# Reading an Interface One Substitution at a Time

The target is a CC0125/CC1285 family lipoprotein from Massilia.

Target sequence: MHNLTASRRLALMSILAATLTACSTAYQDGRSSSLLKNPRGGYDEEKGPGGLIKVRYVGNREILMYQVQHYALYRCAEIAQREGSPYFALYQTLADALQDRRADTVRPTTLLGIPHAEVYIQLHPAAGPGLLSTARRLSDLKPIVFKDPT

Starting binder sequence: MRRSLMQSPRLQRVIRRAERAIASPDGSMTESDLEETIRVVARVMAEEGERMHHHHHHHHHHEVAREARRMARRLSRLYRAPRARRQ

All structures and binding outcomes below are computed by a prediction model; no assay has measured any of them.

## Trial 1: A21Y

Problem: How does A21Y, in helix 1 of the binder, change predicted affinity for the target, compared with the reference (here, the starting design)?

Solution: It probably raises it. Ala21 of the binder touches only Pro49 of the target. Tyr21 reaches much further, packing against the target's Pro49, Gly50, Leu52, Leu94, Ala97 and Leu98, and its side chain hydrogen-bonds to the backbone of Ala97. Nearby, the binder's Arg20 gains a hydrogen bond to the backbone of Gly50. A likely reason is size: a large aromatic ring covers far more of this mostly nonpolar patch than a methyl group can. A21Y is carried forward, and the design containing it becomes the reference.

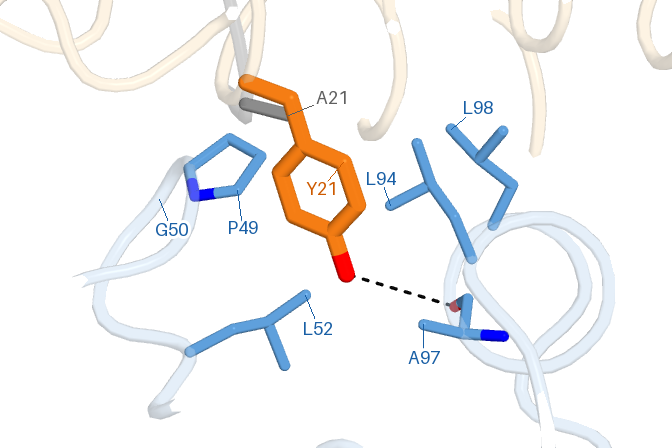
Close-up of A21Y, with the old side chain in gray, the new one in orange and target residues Pro49, Gly50, Leu52, Leu94, Ala97 and Leu98 in blue. Only one of the repeated predictions is pictured each time, with dashes for its possible hydrogen bonds; only those that persist from model to model count as bonds in the text.

## Trial 2: M52L + H60T

Problem: Thinking about M52L + H60T for the binder, the first in helix 2 and the second in helix 3. Worth it?

Solution: Not for binding; no change is predicted. Neither Met52 nor His60 of the binder has a steady contact with the target, and neither Leu52 nor Thr60 makes one. The likely explanation is simply distance: side chains that do not meet the target have little direct say in binding. The reference stays as it was.

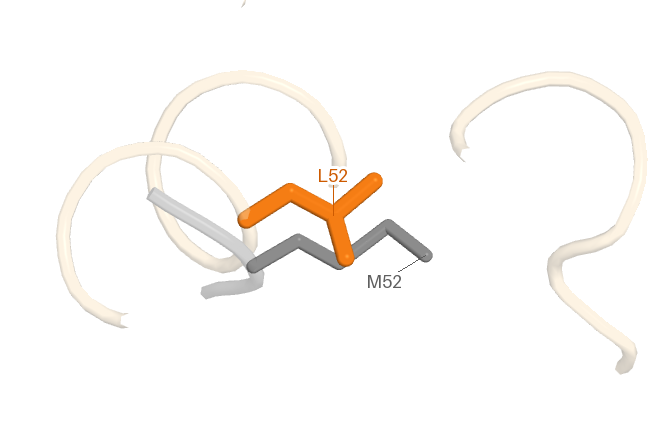
Close-up of M52L, where no target residue is close enough to be drawn.

## Trial 3: V44A

Problem: Tell me whether V44A, in helix 2, is predicted to leave the binder binding the target better or worse than the reference.

Solution: Neither; predicted binding looks about equal. Val44 of the binder packs against the target's Gln99, and the smaller Ala44 loses that contact. The binder's Arg10 also loses its hydrogen bond to Gln99. Since both losses come without a predicted penalty, these contacts with Gln99 probably contribute little by themselves. The reference is unchanged.

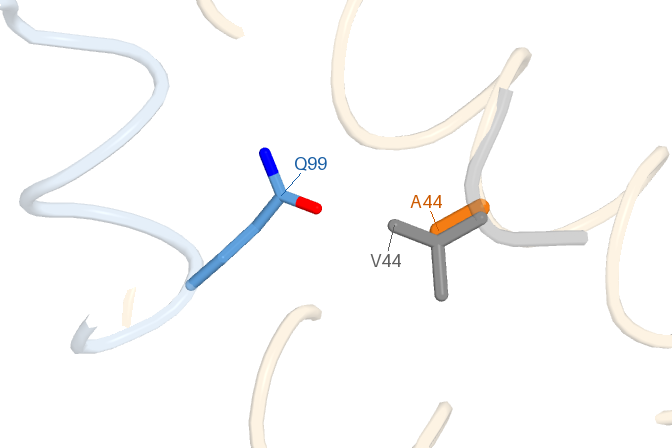
Close-up of V44A, with target residue Gln99 drawn.

## Trial 4: S24D

Problem: How would you describe the predicted impact of S24D, near the end of helix 1, on binding?

Solution: Negligible, most likely. In the reference, Ser24 of the binder makes only slight contact with the target's Pro49 and Gly50. Asp24 does more on paper: it packs against Gly50 and its side chain hydrogen-bonds to that residue's backbone. The extra contact brings no predicted gain, perhaps because one polar bond adds little here. The substitution is not carried forward.

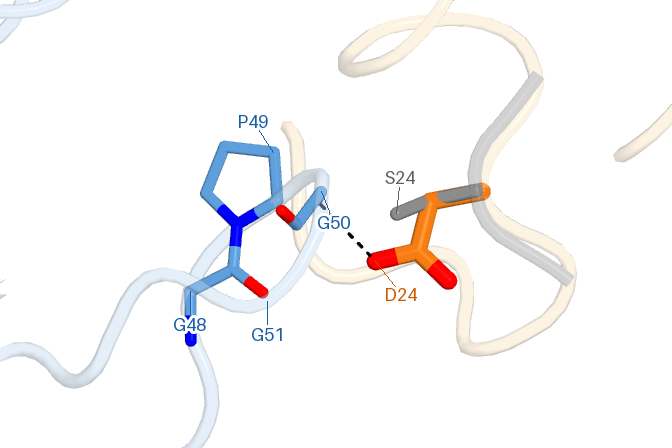
Close-up of S24D, with target residues Gly48, Pro49, Gly50 and Gly51 drawn.

## Trial 5: R20T + E47S

Problem: Is predicted binding to the target preserved in the R20T + E47S variant, which alters helix 1 and helix 2?

Solution: Yes, essentially preserved. Arg20 of the binder hydrogen-bonds through its side chain to the backbone of the target's Gly50; the shorter Thr20 has no steady contact. Position 47 has none with either Glu or Ser. The bond from Arg20 therefore seems dispensable in this setting, though the paired substitutions do not show what each does alone. The reference remains in place.

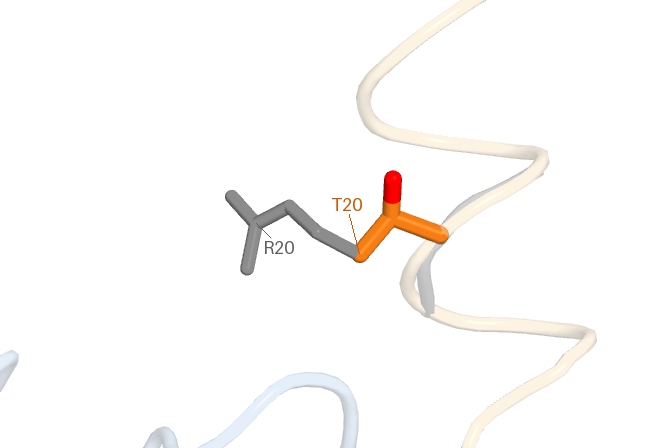
Close-up of R20T, with the old binder laid onto the new pose and no target residue close enough to be drawn.

## Trial 6: S32E

Problem: How does S32E, at the start of helix 2, change predicted affinity for the target?

Solution: It probably leaves it unchanged. Ser32 of the binder has no steady contact with the target, and Glu32 does not find one despite being longer and negatively charged. The likely lesson is that a new charge matters little where it has no partner. The reference carries on without this substitution.

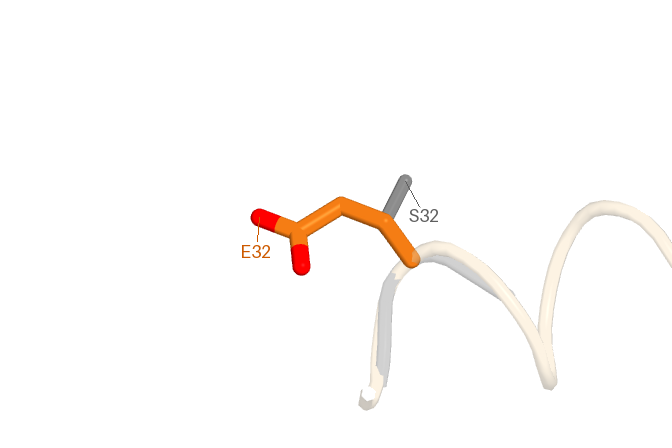
Close-up of S32E, where no target residue is close enough to be drawn.

## Trial 7: E36N + V40W

Problem: Thinking about E36N + V40W for the binder, both in helix 2. Worth it?

Solution: Probably not; binding is predicted to fall by a wide margin. In the reference, the binder's Val40 packs against the target's Ala95, Leu98 and Gln99, while Glu36 lightly meets Leu94 and Ala95. For the variant, the model settles on no reliable arrangement, so its new contacts cannot be read. Tryptophan is much bulkier than valine and may not fit the space, but the two substitutions came together and neither can be blamed alone. The reference stands.

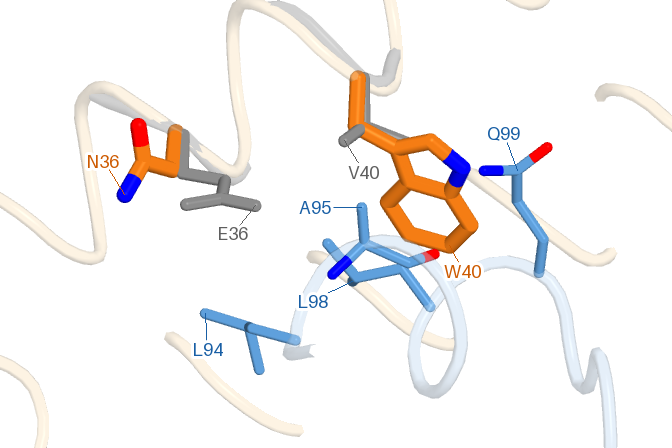
Close-up of E36N + V40W, with the variant laid onto the earlier design's pose and target residues Leu94, Ala95, Leu98 and Gln99 drawn.

## Trial 8: H62R

Problem: Tell me whether H62R, in helix 3, is predicted to leave the binder binding the target better or worse than the reference.

Solution: Neither; predicted binding looks about equal. His62 of the binder has no steady contact with the target, and Arg62, though longer and positively charged, has none either. As with Ser32, the position probably lies too far from the target for the change to register. The reference is kept.

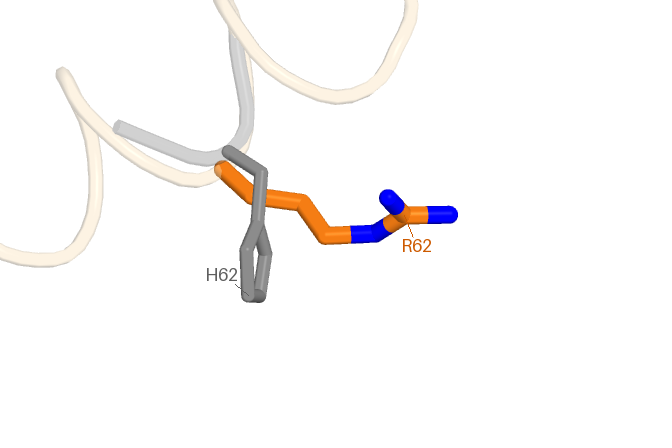
Close-up of H62R, where no target residue is close enough to be drawn.

## Trial 9: Y21H + S24K

Problem: How would you describe the predicted impact of Y21H + S24K, both in helix 1, on binding?

Solution: Negative, most likely, and strongly so. Tyr21 of the binder is the residue that packs across the target's Pro49, Gly50, Leu52, Leu94, Ala97 and Leu98 and bonds to the backbone of Ala97. Ser24 has only a light touch on Pro49 and Gly50. The variant yields no trustworthy pose. Histidine is smaller and more polar than tyrosine, so it probably covers the nonpolar patch less well, but the share owed to S24K is unknown. The reference keeps Tyr21 and Ser24.

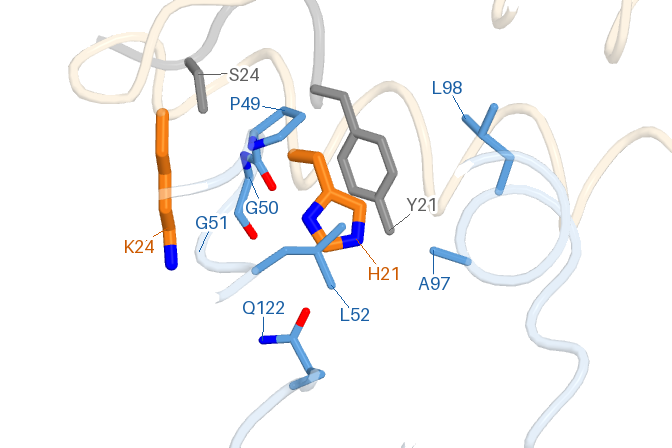
Close-up of Y21H + S24K, with the variant laid onto the earlier design's pose and target residues Pro49, Gly50, Gly51, Leu52, Ala97, Leu98 and Gln122 drawn.

## Trial 10: D26A + S28D

Problem: Is predicted binding to the target preserved in the D26A + S28D variant, which alters the loop between helices 1 and 2?

Solution: Yes, essentially preserved, although the pose shifts. Asp26 of the binder sits lightly against the target's Lys47 and Gly48, and Ala26 loses that. Ser28 packs on the same two residues and hydrogen-bonds to the backbone of Gly48; Asp28 keeps only the packing on Lys47. One possibility is that moving the negative charge from 26 to 28 still suits the positive Lys47, offsetting the losses. The reference is unchanged.

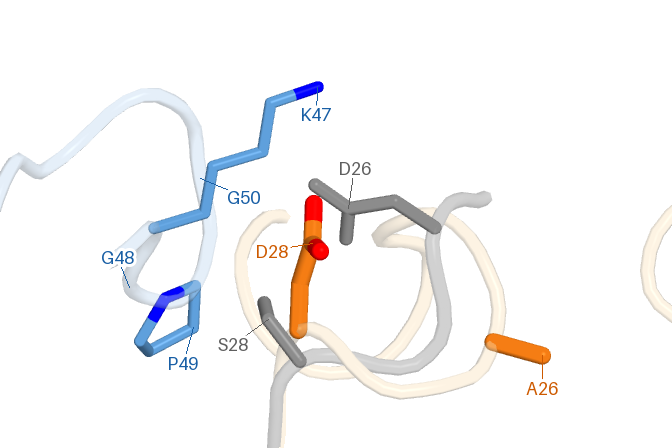
Close-up of D26A + S28D, with target residues Lys47, Gly48, Pro49 and Gly50 drawn.

## Trial 11: R17L

Problem: How does R17L, in the middle of helix 1, change predicted affinity for the target?

Solution: It probably lowers it. Arg17 of the binder forms a salt bridge with the target's Asp100, hydrogen-bonds to the backbone of Ala97 and packs on Leu98 and Asp100, all despite sitting near the like-charged Arg102. Leu17 keeps only the packing on Leu98. The binder's Arg20 and Tyr21 also lose their hydrogen bonds to the target's backbone. Leucine has no charge to pair with Asp100, which probably accounts for part of the drop. Arg17 stays in the reference.

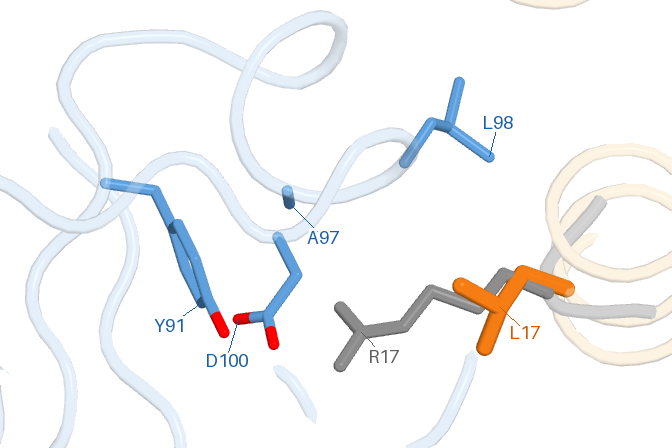
Close-up of R17L, with target residues Tyr91, Ala97, Leu98 and Asp100 drawn.

## Trial 12: R10M + E47R

Problem: Thinking about R10M + E47R for the binder, in helix 1 and helix 2. Worth it?

Solution: Probably not; a large fall in binding is predicted. Arg10 of the binder hydrogen-bonds to the target's Gln99 and lies near Arg101, a like charge. Glu47 has no steady contact. The variant gives no dependable pose. Methionine lacks arginine's charge and hydrogen-bonding capacity, but that is an incomplete explanation, since trial 3 lost the same bond to Gln99 without a predicted cost. The pairing also leaves the blame unassigned. The reference holds.

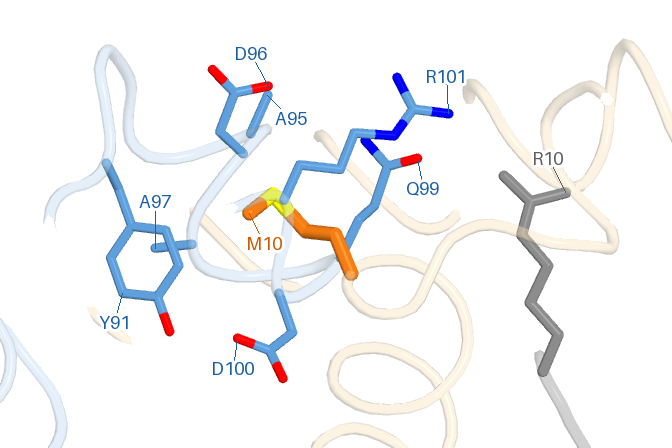
Close-up of R10M, with the variant laid onto the earlier design's pose and target residues Tyr91, Ala95, Asp96, Ala97, Gln99, Asp100 and Arg101 drawn.

## Trial 13: R10I + D26E

Problem: Tell me whether R10I + D26E, in helix 1 and the following loop, is predicted to leave the binder binding the target better or worse than the reference.

Solution: Worse, by a large predicted margin. Arg10 of the binder again starts with its hydrogen bond to the target's Gln99 and its proximity to Arg101, while Asp26 only grazes Lys47 and Gly48. No pose emerges with any confidence. Isoleucine, like methionine, is uncharged and cannot replace arginine's hydrogen bond, yet D26E changed at the same time, so the cause stays open. Neither substitution is kept.

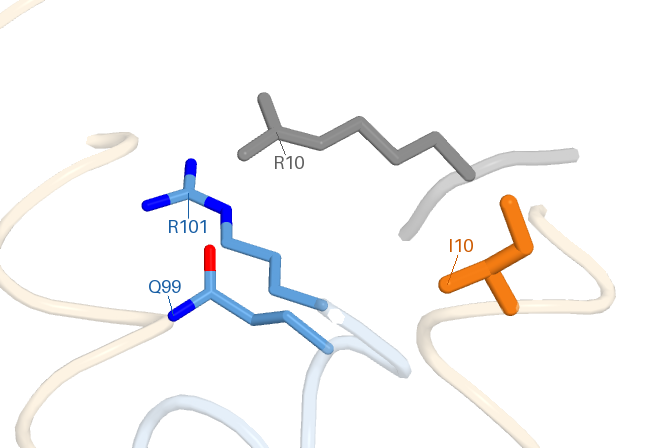
Close-up of R10I, with the variant laid onto the earlier design's pose and target residues Gln99 and Arg101 drawn.

## Trial 14: D33L

Problem: How would you describe the predicted impact of D33L, in helix 2, on binding?

Solution: Negligible, most likely. Asp33 of the binder packs against the target's Leu94. Leu33 keeps that contact and adds Pro49. A nonpolar side chain suits these nonpolar neighbors, but the added contact is probably too small to matter. The reference retains Asp33.

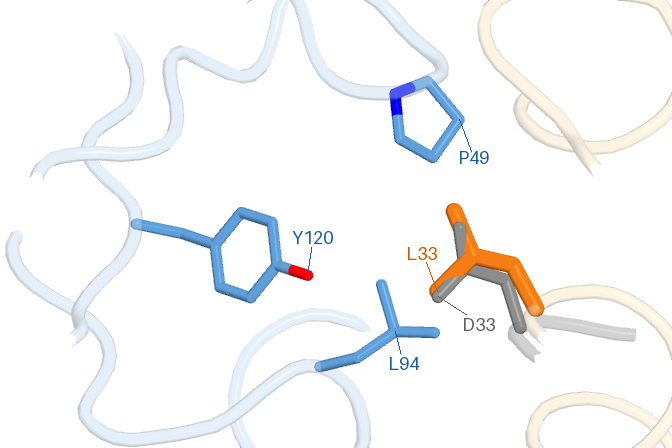
Close-up of D33L, with target residues Pro49, Leu94 and Tyr120 drawn.

## Trial 15: P25S + E67A

Problem: Is predicted binding to the target preserved in the P25S + E67A variant, which alters the loop after helix 1 and a position in helix 3?

Solution: Preserved and improved, by prediction. Pro25 of the binder has no steady contact with the target, and Ser25 gains just a faint one with Pro49. Position 67 meets nothing before or after. The notable change is next door, where the binder's Asp26 now forms a salt bridge with the target's Lys47. That attraction between opposite charges may help, but the trial cannot say which substitution deserves credit. Both are carried forward, and this design is the new reference.

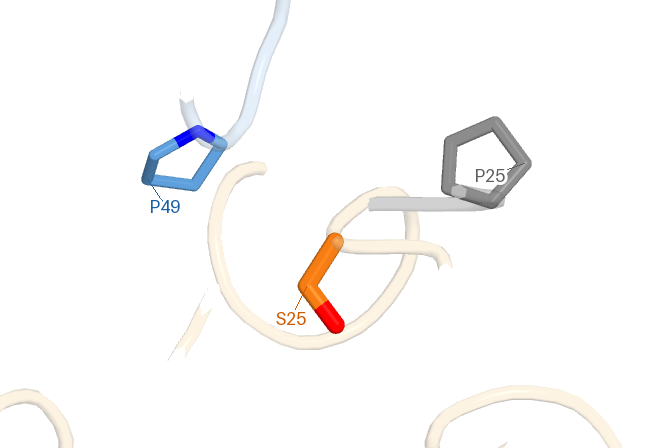
Close-up of P25S, with the old binder laid onto the new pose and target residue Pro49 drawn.

## Trial 16: R10S

Problem: How does R10S, in helix 1 and this time on its own, change predicted affinity for the target?

Solution: It probably lowers it, and by a lot. In the current reference, the only contact noted for the binder's Arg10 is its closeness to the like-charged Arg101 of the target. Ser10 has no steady contact, the pose shifts, and Tyr21 loses its packing on the target's Pro49 and Gly50. Val14 and Arg17 pick up some new contacts, evidently without making up the difference. Removing a like charge might be expected to help, so the contacts do not really explain this result. Arg10 remains.

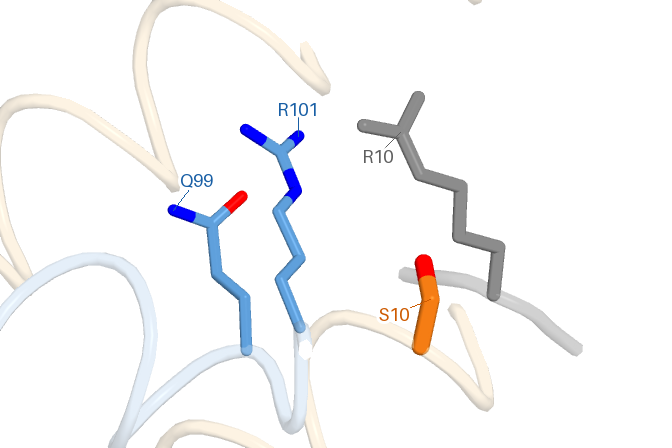
Close-up of R10S, with target residues Gln99 and Arg101 drawn.

## Trial 17: A46R

Problem: Thinking about A46R for the binder, in helix 2. Worth it?

Solution: Not for binding; no change is predicted. Ala46 of the binder has no steady contact with the target, and neither does Arg46, for all its length and charge. The side chain probably has no target partner within reach. The reference is unchanged.

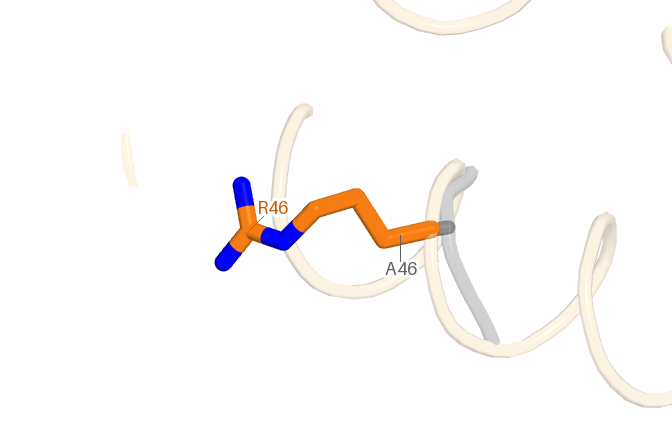
Close-up of A46R, where no target residue is close enough to be drawn.

## Trial 18: E36S

Problem: Tell me whether E36S, in helix 2, is predicted to leave the binder binding the target better or worse than the reference.

Solution: Worse, by prediction. Glu36 of the binder makes only slight contact with the target's Ala95, and the shorter, uncharged Ser36 loses it. The salt bridge between the binder's Asp26 and the target's Lys47 disappears too. Losing that charge pair may contribute, though the contacts do not show how position 36 would influence it. Glu36 stays, and the reference is final.

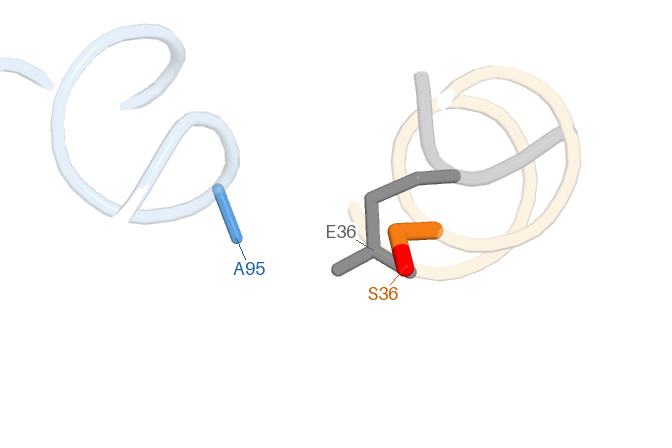
Close-up of E36S, with target residue Ala95 drawn.

## The final design

The best design overall is the one from trial 15, carrying A21Y + P25S + E67A. It is predicted to bind better than the starting design.

Final binder sequence: MRRSLMQSPRLQRVIRRAERYIASSDGSMTESDLEETIRVVARVMAEEGERMHHHHHHHHHHEVARAARRMARRLSRLYRAPRARRQ

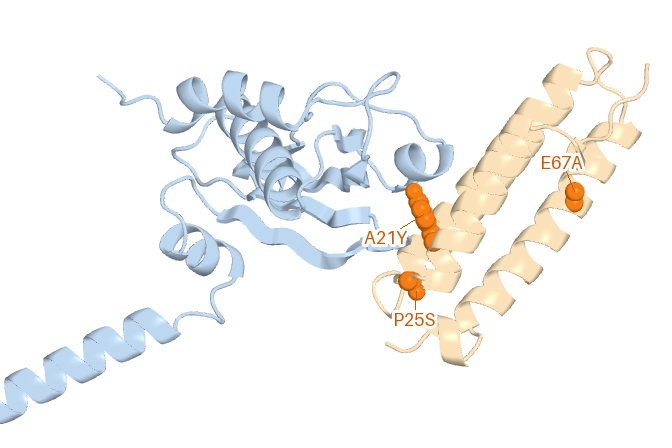
The whole final complex, with the target in pale blue, the binder in pale orange and the side chains that differ from the start as orange spheres.

## What this target wants from a binder

The predictions favor a binder whose helix 1 carries most of the interface. Position 21 wants a large aromatic side chain: tyrosine spreads over the target's Pro49, Leu52, Leu94, Ala97 and Leu98, where alanine is predicted to do less. Histidine fared badly there, but only alongside S24K. Position 17 wants arginine, which can pair with the target's Asp100; leucine cannot. Position 10 also favors arginine. All three replacements are predicted to be far worse, and serine shows this on its own, though the reason remains unclear.

In helix 2, the predictions favor keeping Glu36, since serine alone is predicted to weaken binding. Val40 fits well against Ala95, Leu98 and Gln99 of the target; tryptophan there is a risk, though it was tried only with E36N. In the loop, an acid at position 26 can pair with the target's Lys47, but D26A + S28D cost nothing in an earlier reference, so this preference is tentative.

Positions 24, 33 and 44 tolerate the single changes tried, and position 20 tolerates threonine in the presence of E47S. Positions 32, 46 and 62 do not meet the target, and changes there are predicted to be neutral. What to avoid is stripping the arginines from positions 10 and 17, shrinking the aromatic at 21, or expecting every added contact to improve predicted binding.